Client: The target is a DUF4145 domain-containing protein from Agrobacterium: MTAVAHNQYLGRSAEKVFPSPKTAHEDIPDVARNFLQQAFNVLHAPDAAAVMAGSAVDAMLKSKQYTEGSLYTRIDQALADGILTQGMAEWAHSVRLGSNRPRHSDAENPHVTPDEAKQSVEFAEALGNFLFVLTARIERGIAAAQPTG

The starting binder is: DSFAYRVAKRMVAAEEKEAYEGYYEKLEGMRAAKKAELAAVPKSKKNKKRRKKLRNQIEQLETLMDGAKDNIEDEEEAIEALQ

Predicted structure:
């Protein structure tokens, strides 16, 4: 039946329909996963995508119990605690900075370019994969290799 | 693609590679322990089910190790592509 393909064209703008959005991984906690999914869905609107990517990173850190202080401070605390490595923390700060420009109407560069938005969303996805997906995959692999019966 | 962006993305791929390497090493230790356990179980009809279970567990560990190695190689390729 062709109804499903037809709905894809009719239900969205042509820009939104033609690049099929990625699906955020199920191992990512619900709030962060929802923000990341929204970021995937709105890549055609770079400012919105960058804000959603920043919100996804924020929710990921809250899911790891980093709930107090600014996002800046919480990224640095996660680095100090060893939850993030140096490379991950630098990436998280890059996404944080990109998400701030649309919210604050930066006088020099208030708008995020399509490439910058794509980069921020890719960073948020990579962080979610590292913190949650990779960990869950490894945990399941070890559990499968150590059946207790 | 700015230089800073590629450096950051390459660093994250390197961290994921290290995580998979640690996973591979853990699986390798578990396989070694299972091989030693199998070697300690005498070959007899009494032990046939137990020896088969251990061999199956070793095969499963080897499959998981192959997957981890593929993931390491994927990260190595990503790092190379971002230089």
């Amino acid at each position: 039946m062709t109804a499903v393909a037809h709905n894809q064209y009719l239900g969205r703008s042509a820009e939104k329909v033609f690049p099929s959005p990625k699906t955020a991984h199920e191992d990512i906690p619900d709030v962060a996963r929802n923000f990341l999914q929204q970021a995937f869905n709105v890549l055609h609107a770079p400012d919105a995508a960058a804000v959603m990517a920043g919100s996804a990173v924020d929710a990921m850190l809250k899911s790891k119990q980093y709930t107090e202080g600014s996002l800046y401070t919480r990224i640095d605390q996660a680095l100090a605690d060893g939850i993030l490595t140096q490379g991950m923390a630098e990436w998280a700060h890059s996404v944080r900075l990109g998400s701030n420009r649309p919210r604050h109407s930066d006088a020099e560069n208030p708008h995020v370019t399509p490439d910058e938005a794509k980069q921020s969303v890719e960073f948020a996805e990579a962080l979610g994969n590292f913190l949650f997906v990779l960990t869950a995959r490894i945990e399941r692999g070890i559990a499968a290799a150590q059946p207790t019966g | 693609d700015s230089f800073a962006y590629r450096v950051a993305k390459r660093m994250v791929a390197a961290e994921e590679k290290e995580a998979y390497e640690g996973y591979y090493e853990k699986l390798e230790g578990m396989r070694a322990a299972k091989k030693a356990e199998l070697a300690a179980v005498p070959k007899s009809k009494k032990n046939k089910k137990r020896r088969k279970k251990l061999r199956n567990q070793i095969e499963q560990l080897e499959t998981l190790m192959d997957g981890a190695k593929d993931n390491i190689e994927d990260e190595e390729e990503a790092i190379e592509a971002l230089q």

Consultant: Every structure and binding outcome here is predicted from models of the two proteins together, not measured.

Client: The first variant of the binder is Met11Leu/Tyr20Phe/Gln57Glu. On helix 1, Met11 lies against the target's Gly87, while Tyr20 touches its Leu134 and hydrogen-bonds to its Arg137. Gln57, on helix 2, grazes its Pro147.

Consultant: Predicted affinity decreases sharply, and the binder cannot be placed reliably. Losing the tyrosine hydroxyl may matter, but the edits cannot be separated.

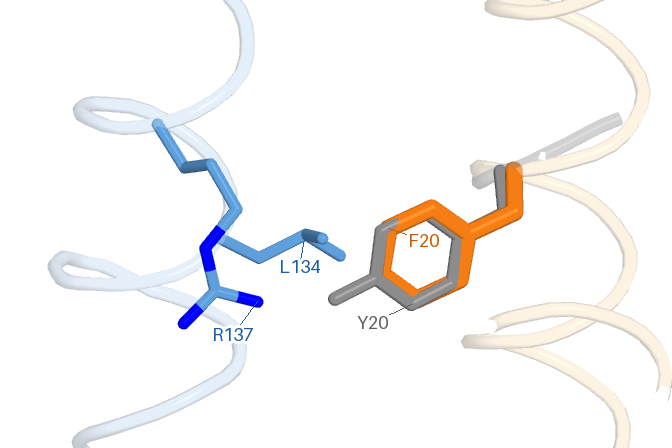
Tyr20Phe on the baseline's pose near Leu134 and Arg137, with the old side chain gray, the new orange and target residues blue. Only one of the repeated predictions is pictured each time, with dashes for its possible hydrogen bonds; the text goes by what most predictions agree on, which may be fewer bonds.

Client: What about Tyr5Phe/Glu15Lys/Gln60Glu? Tyr5 touches target Gln119 and hydrogen-bonds to Glu122, Glu15 meets target Thr85 and Phe130, and Gln60 bonds to the backbone of target Ala144.

Consultant: Predicted affinity decreases, with no dependable pose. One possible cause is that glutamate, unlike glutamine, cannot donate a hydrogen bond to a backbone carbonyl.

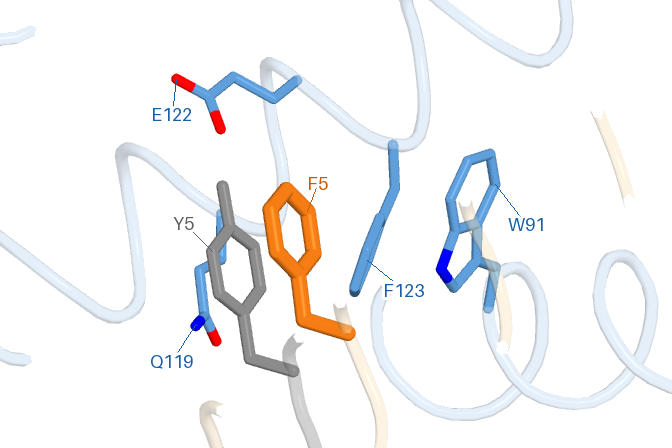
Tyr5Phe beside target Trp91, Gln119, Glu122 and Phe123.

Client: Tyr5Leu/Ala78Glu replaces the same tyrosine, plus a helix 2 alanine with no lasting target contact.

Consultant: Predicted affinity holds steady. Leu5 rests against target Trp91 and Gln119, and Glu78 stays off the interface. Nonpolar contact seems able to replace the bond to Glu122.

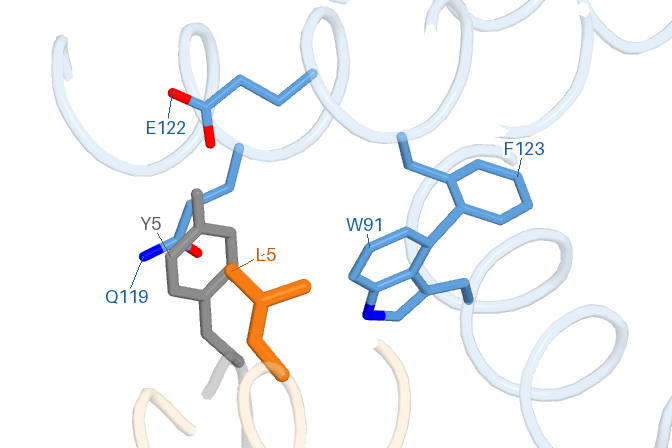
Tyr5Leu with target Trp91, Gln119, Glu122 and Phe123.

Client: And Gln60Val/Leu64Gln? On helix 2, Gln60 bonds to the target's Ala144 backbone and Leu64 covers its Gly141.

Consultant: This pair decreases predicted affinity and leaves the pose uncertain. Valine has no side-chain hydrogen-bond donor, and glutamine may be too polar for the flat surface at the glycine.

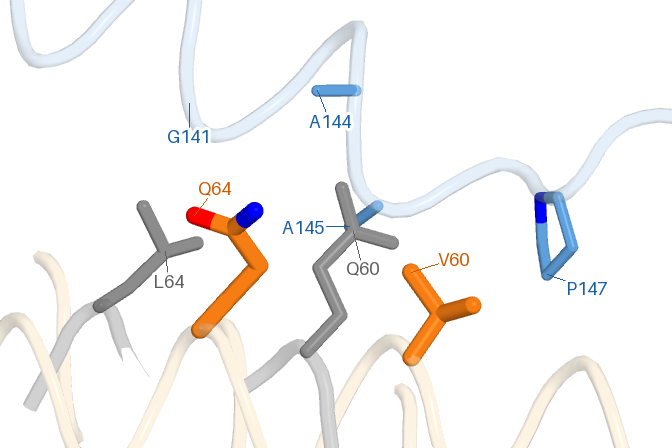
Gln60Val/Leu64Gln near target Gly141, Ala144, Ala145 and Pro147.

Client: Tyr5Gln/Glu15Lys changes the residues facing target Gln119 and Glu122, and Thr85 and Phe130, respectively.

Consultant: There is little change in predicted affinity. Gln5 hydrogen-bonds to target Gln119, Lys15 keeps the glutamate's neighbors, and binder Asp1 nears the like-charged target Glu122. Position 15 appears to tolerate either charge here.

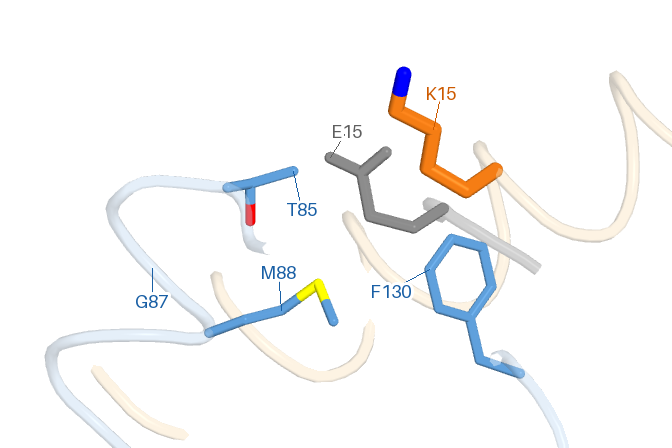
Glu15Lys among target Thr85, Gly87, Met88 and Phe130.

Client: In Ala8Pro/Lys9Glu, both original helix 1 residues lean on the target's Trp91.

Consultant: Predicted affinity decreases, and no clear pose emerges. Proline probably disturbs the helix, and glutamate may be repelled by the target's nearby Glu122.

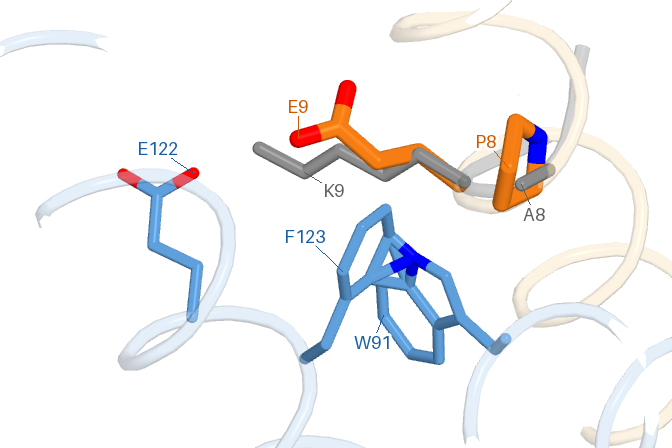
Ala8Pro/Lys9Glu laid onto the baseline's pose by target Trp91, Glu122 and Phe123.

Client: Next is Tyr5Leu/Lys34Thr/Gln60Lys. Tyr5 engages target Gln119 and Glu122, Lys34 has no steady partner, and Gln60 bonds to the target's Ala144 backbone.

Consultant: Predicted affinity increases greatly, making this the baseline. Leu5 touches target Gln119 and Phe123, Lys60 bonds to the backbone of target Ala144 and Gln146, and Thr34 stays clear. Binder Tyr20, Gln57 and Leu64 also gain contacts. Since Tyr5Leu was in a neutral variant earlier, lysine's reach is a plausible contributor, though it is not isolated.

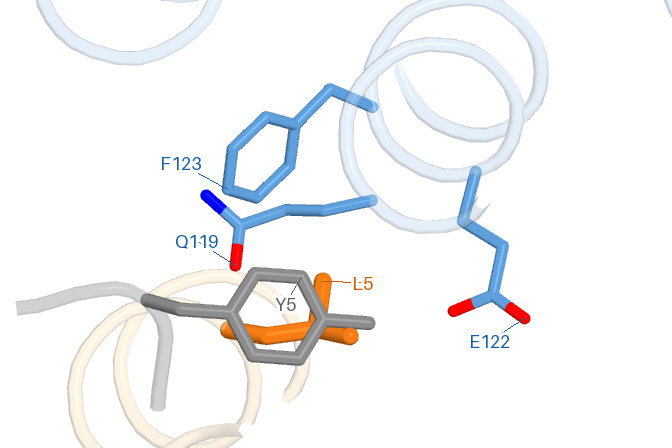
Tyr5Leu beside target Gln119, Glu122 and Phe123.

Client: How does Leu5Ala/Gln57Asn fare? Leu5 touches target Gln119 and Phe123, and Gln57 now bonds to the target's Ala145 backbone.

Consultant: It decreases predicted affinity. Ala5 only brushes target Gln119, and Asn57 lies against target Pro147 without the backbone bond. Both side chains may be too short.

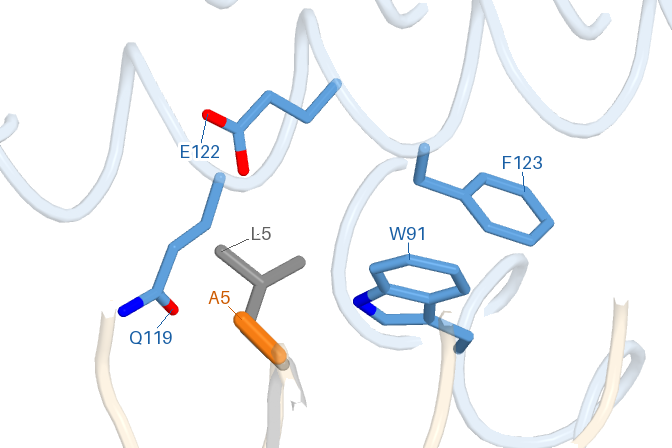
Leu5Ala with target Trp91, Gln119, Glu122 and Phe123.

Client: Leu5Lys/Met30Tyr alters that leucine again, along with a helix 1 methionine resting on target Ala145.

Consultant: A large decrease in predicted affinity follows, without a trustworthy pose. A charge at position 5 may sit poorly near the target's Phe123, but either edit could be responsible.

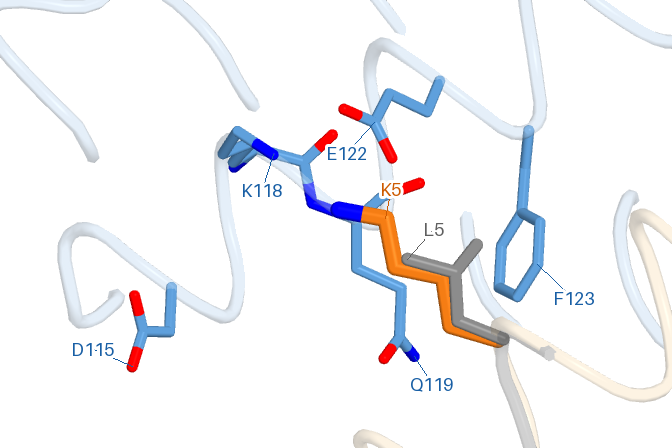
Leu5Lys laid onto the baseline's pose near target Lys118, Gln119, Glu122 and Phe123.

Client: Consider Lys9Phe/Tyr20Phe/Leu64His. Lys9 forms a salt bridge with target Glu122. Tyr20 touches target Leu134 and Ile138 and bonds to Arg137, while Leu64 covers target Ala144 and Ala145.

Consultant: Predicted affinity decreases steeply, and the model finds no reliable placement. The edits remove a charge pair and a hydroxyl and put a polar ring against alanines, any of which could contribute.

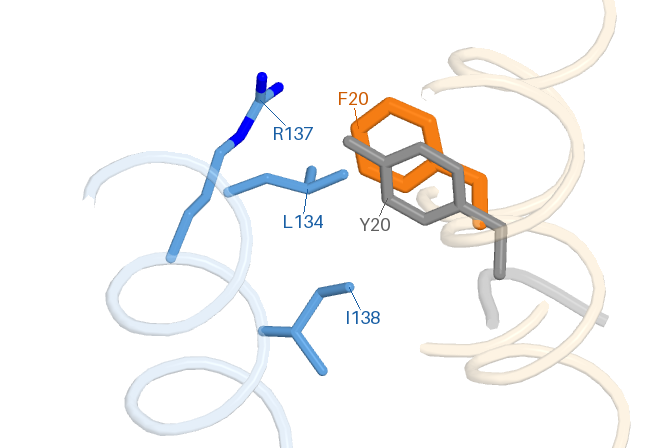
Tyr20Phe by target Leu134, Arg137 and Ile138.

Client: What of Lys26Met/Leu64Gln? Lys26 lies along target Ile142, and Leu64 covers those same alanines.

Consultant: Again predicted affinity decreases sharply, and the pose is unresolved. Both variants containing Leu64Gln lose ground, suggesting that this patch prefers a nonpolar partner.

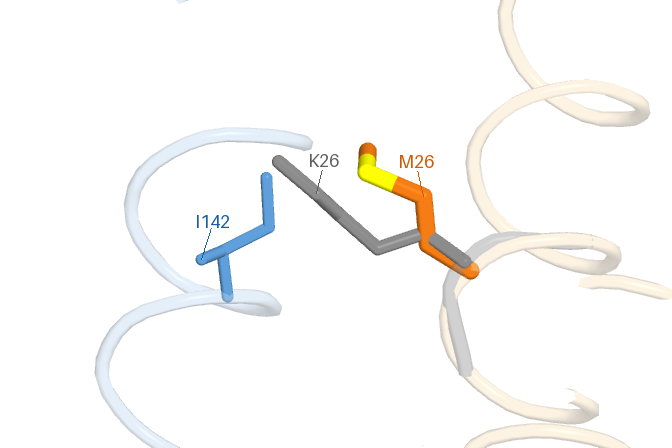
Lys26Met laid onto the baseline's pose beside target Ile142.

Client: In Met30Tyr/Leu61Ile, the original residues both touch target Ala145, one from each helix.

Consultant: Predicted affinity increases, and this becomes the baseline. Tyr30 spreads over target Ile142, Ala145 and Gln146, hydrogen-bonding to the last. Ile61 keeps Ala145, though binder Lys60 loses its backbone bonds. The ring's broader coverage may explain the gain, which also casts suspicion on Leu5Lys in the earlier pairing.

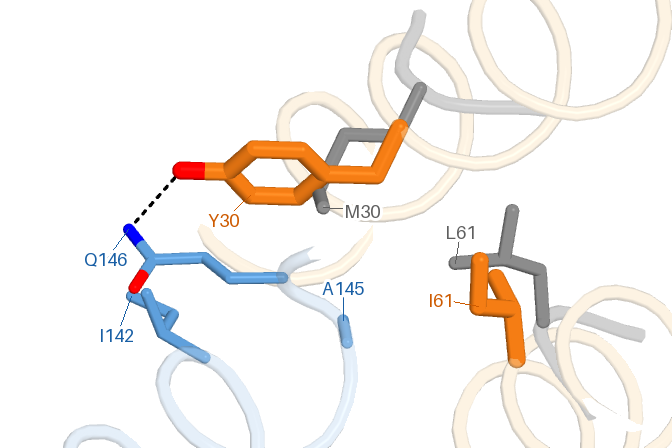
Met30Tyr/Leu61Ile with target Ile142, Ala145 and Gln146.

Client: And Asn71Asp/Glu80Ala, on helix 2? Asn71 skims target Arg137, and Glu80 has no regular contact.

Consultant: Predicted affinity is essentially unchanged, so neither edit is kept. Asp71 makes a salt bridge with target Arg137, but binder Tyr20 loses its bond to that arginine, perhaps an even trade. Ala80 remains off the interface.

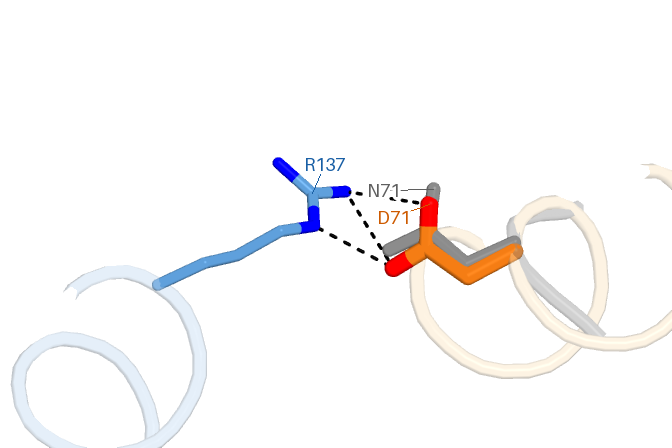
Asn71Asp beside target Arg137.

Client: Next comes Glu15Lys/Glu16Tyr/Leu64Ala. Glu15 touches target Thr85 and Phe130, Glu16 meets target Phe130 and Leu134, and Leu64 covers target Gly141 and Ala145.

Consultant: The decrease in predicted affinity is large. Lys15 and Tyr16 keep those neighbors, and Tyr16 adds a bond to the target's Phe130 backbone. However, Ala64 loses touch with the target, and binder Lys9 loses its salt bridge. Those losses plausibly outweigh the new bond.

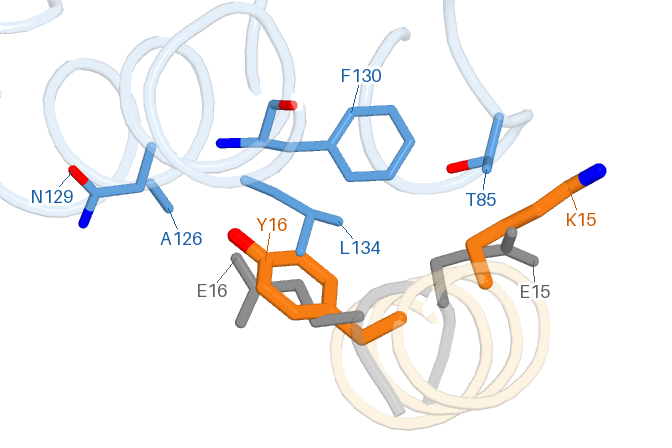
Glu15Lys/Glu16Tyr near target Thr85, Asn129, Phe130 and Leu134.

Client: Val12Ala/Tyr20Met/Tyr23Phe is all on helix 1. Val12 touches target Met88, Tyr20 engages target Leu134, Arg137 and Ile138, and Tyr23 spans target Ile138, Gly141 and Ile142.

Consultant: Predicted affinity decreases markedly, with no convincing pose. Trimming several side chains probably loosens the fit along this largely hydrophobic strip.

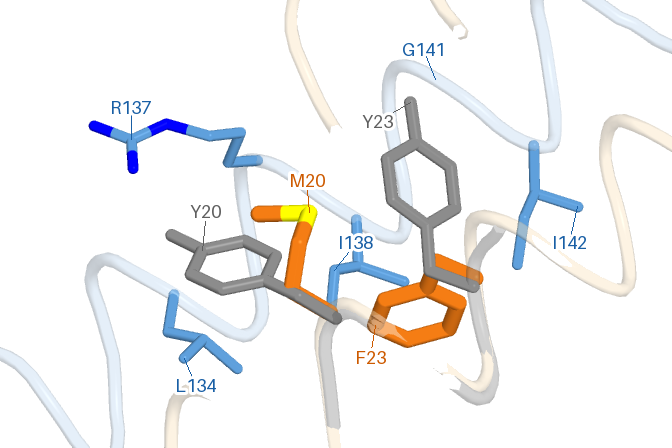
Tyr20Met/Tyr23Phe laid onto the baseline's pose along target Leu134, Arg137, Ile138 and Ile142.

Client: How about Ala19Ile/Asn71Asp? Ala19, on helix 1, touches target Leu134, and Asn71 skims target Arg137.

Consultant: Predicted affinity increases substantially, giving a new baseline. Ile19 meets target Phe130, which binder Glu15 and Glu16 leave. Asp71 pairs with target Arg137, again at the expense of Tyr20's bond, and binder Leu5 gains target Ser94 and Val95. Asn71Asp was in a neutral variant before, so I suspect the isoleucine, a better hydrophobic match for phenylalanine, though the two may cooperate.

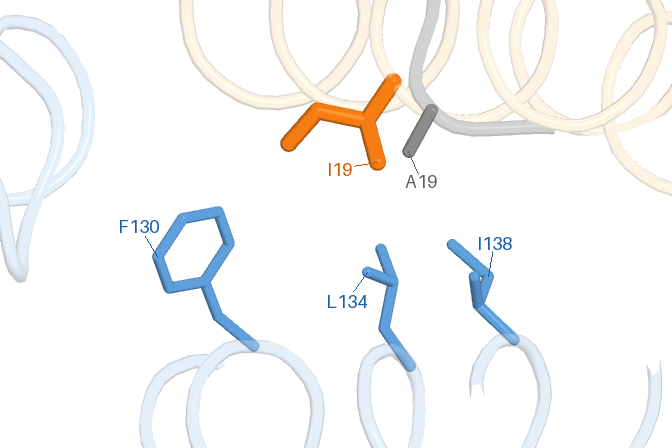
Ala19Ile among target Phe130, Leu134 and Ile138.

Client: Then there is Lys9Phe/Tyr30Leu. Lys9 touches target Trp91 and pairs with Glu122, while Tyr30 covers target Ile142, Ala145 and Gln146, bonding to the last.

Consultant: Predicted affinity decreases strongly. Phe9 contacts target Trp91 and Phe123 but cannot form the salt bridge, and Leu30 only grazes the tyrosine's partners. The added aromatic contact apparently fails to compensate.

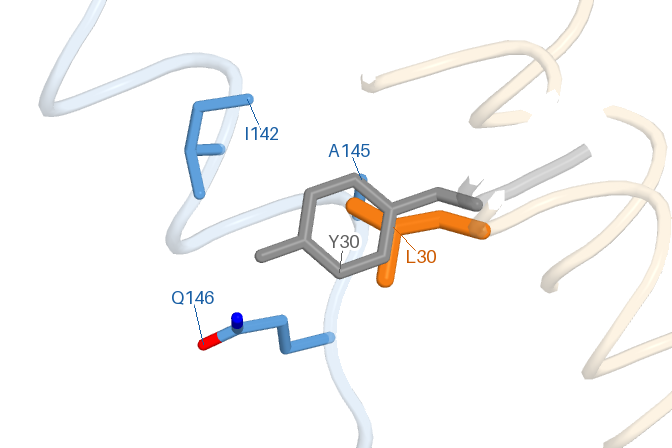
Tyr30Leu by target Ile142, Ala145 and Gln146.

Client: And Ala8Gln/Tyr30Leu/Leu64Tyr? Besides that tyrosine, it replaces Ala8, against target Glu90 and Trp91, and Leu64, over target Gly141, Ala144 and Ala145.

Consultant: Here too, predicted affinity decreases heavily. Gln8 loses target Glu90, Leu30 loses target Ile142 and the hydrogen bond, and Tyr64 loses target Ala145. Positions 8 and 64 may lack room for larger residues, although Tyr30Leu could account for the drop.

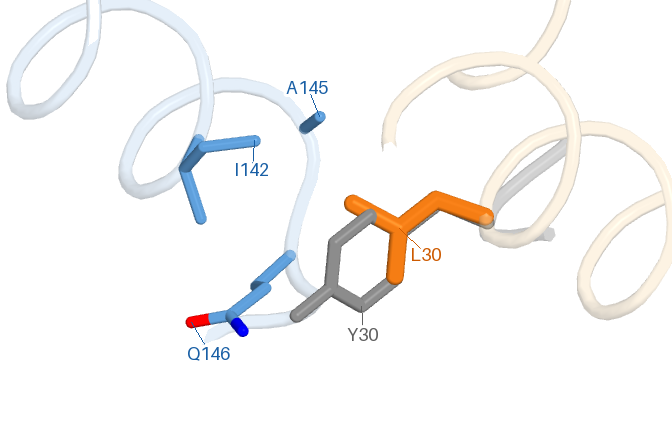
Tyr30Leu facing target Ile142, Ala145 and Gln146.

Client: What happens with Asp1Asn/Val12Phe/Tyr30Trp? Asp1, at the binder's tip, bonds to target Gln119 near the like-charged Glu122. Val12 sits against target Gly87, Met88 and Trp91, and Tyr30 bonds to target Gln146.

Consultant: Predicted affinity decreases by a wide margin. Asn1 and Trp30 lack those hydrogen bonds, though Trp30 keeps the tyrosine's neighbors. Phe12 reaches toward target Phe123, Ala126, Leu127 and Phe130, while binder Leu5 and Ala8 lose contacts. Its bulk may shift the helix, so extra contact need not mean a better fit.

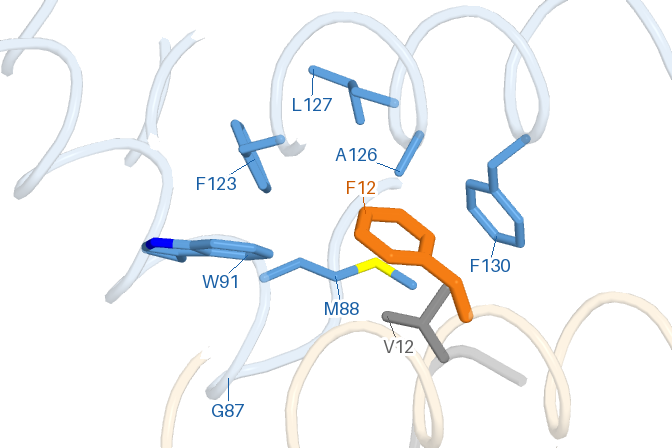
Val12Phe among target Met88, Trp91, Phe123, Leu127 and Phe130.

Client: Which design is best overall?

Consultant: The baseline carrying Tyr5Leu/Ala19Ile/Met30Tyr/Lys34Thr/Gln60Lys/Leu61Ile/Asn71Asp has a confidently modelled interface and far higher predicted affinity than the start: DSFALRVAKRMVAAEEKEIYEGYYEKLEGYRAATKAELAAVPKSKKNKKRRKKLRNQIEKIETLMDGAKDDIEDEEEAIEALQ

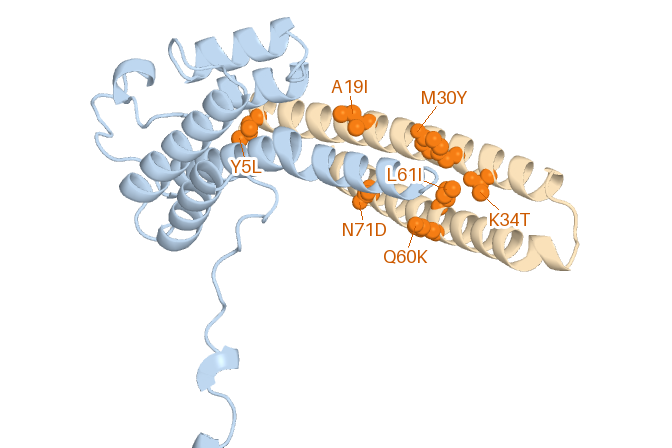
The final complex, with the target pale blue, the binder pale orange and side chains changed from the start as orange spheres.

Client: What does this target want from a binder?

Consultant: The predictions favor nonpolar coverage of its helices, flanked by polar pairings, though the edits were tried in groups and individual roles are inferred. Around target Trp91, that means leucine at binder position 5, compact Ala8 and Val12, and Lys9 reaching target Glu122. From target Phe130 to Ile142, it means Ile19, Tyr20 and Tyr23, with Asp71 opposite target Arg137. From target Gly141 to Gln146, they favor Tyr30 with its hydroxyl, aliphatic Ile61 and Leu64, and Gln57, long enough to bond to the backbone.

They argue against proline in helix 1, alanine or lysine at binder position 5, losing the positive charge at 9, replacing the tyrosines at 20 or 30, and polar, tiny or bulky substitutes for Leu64.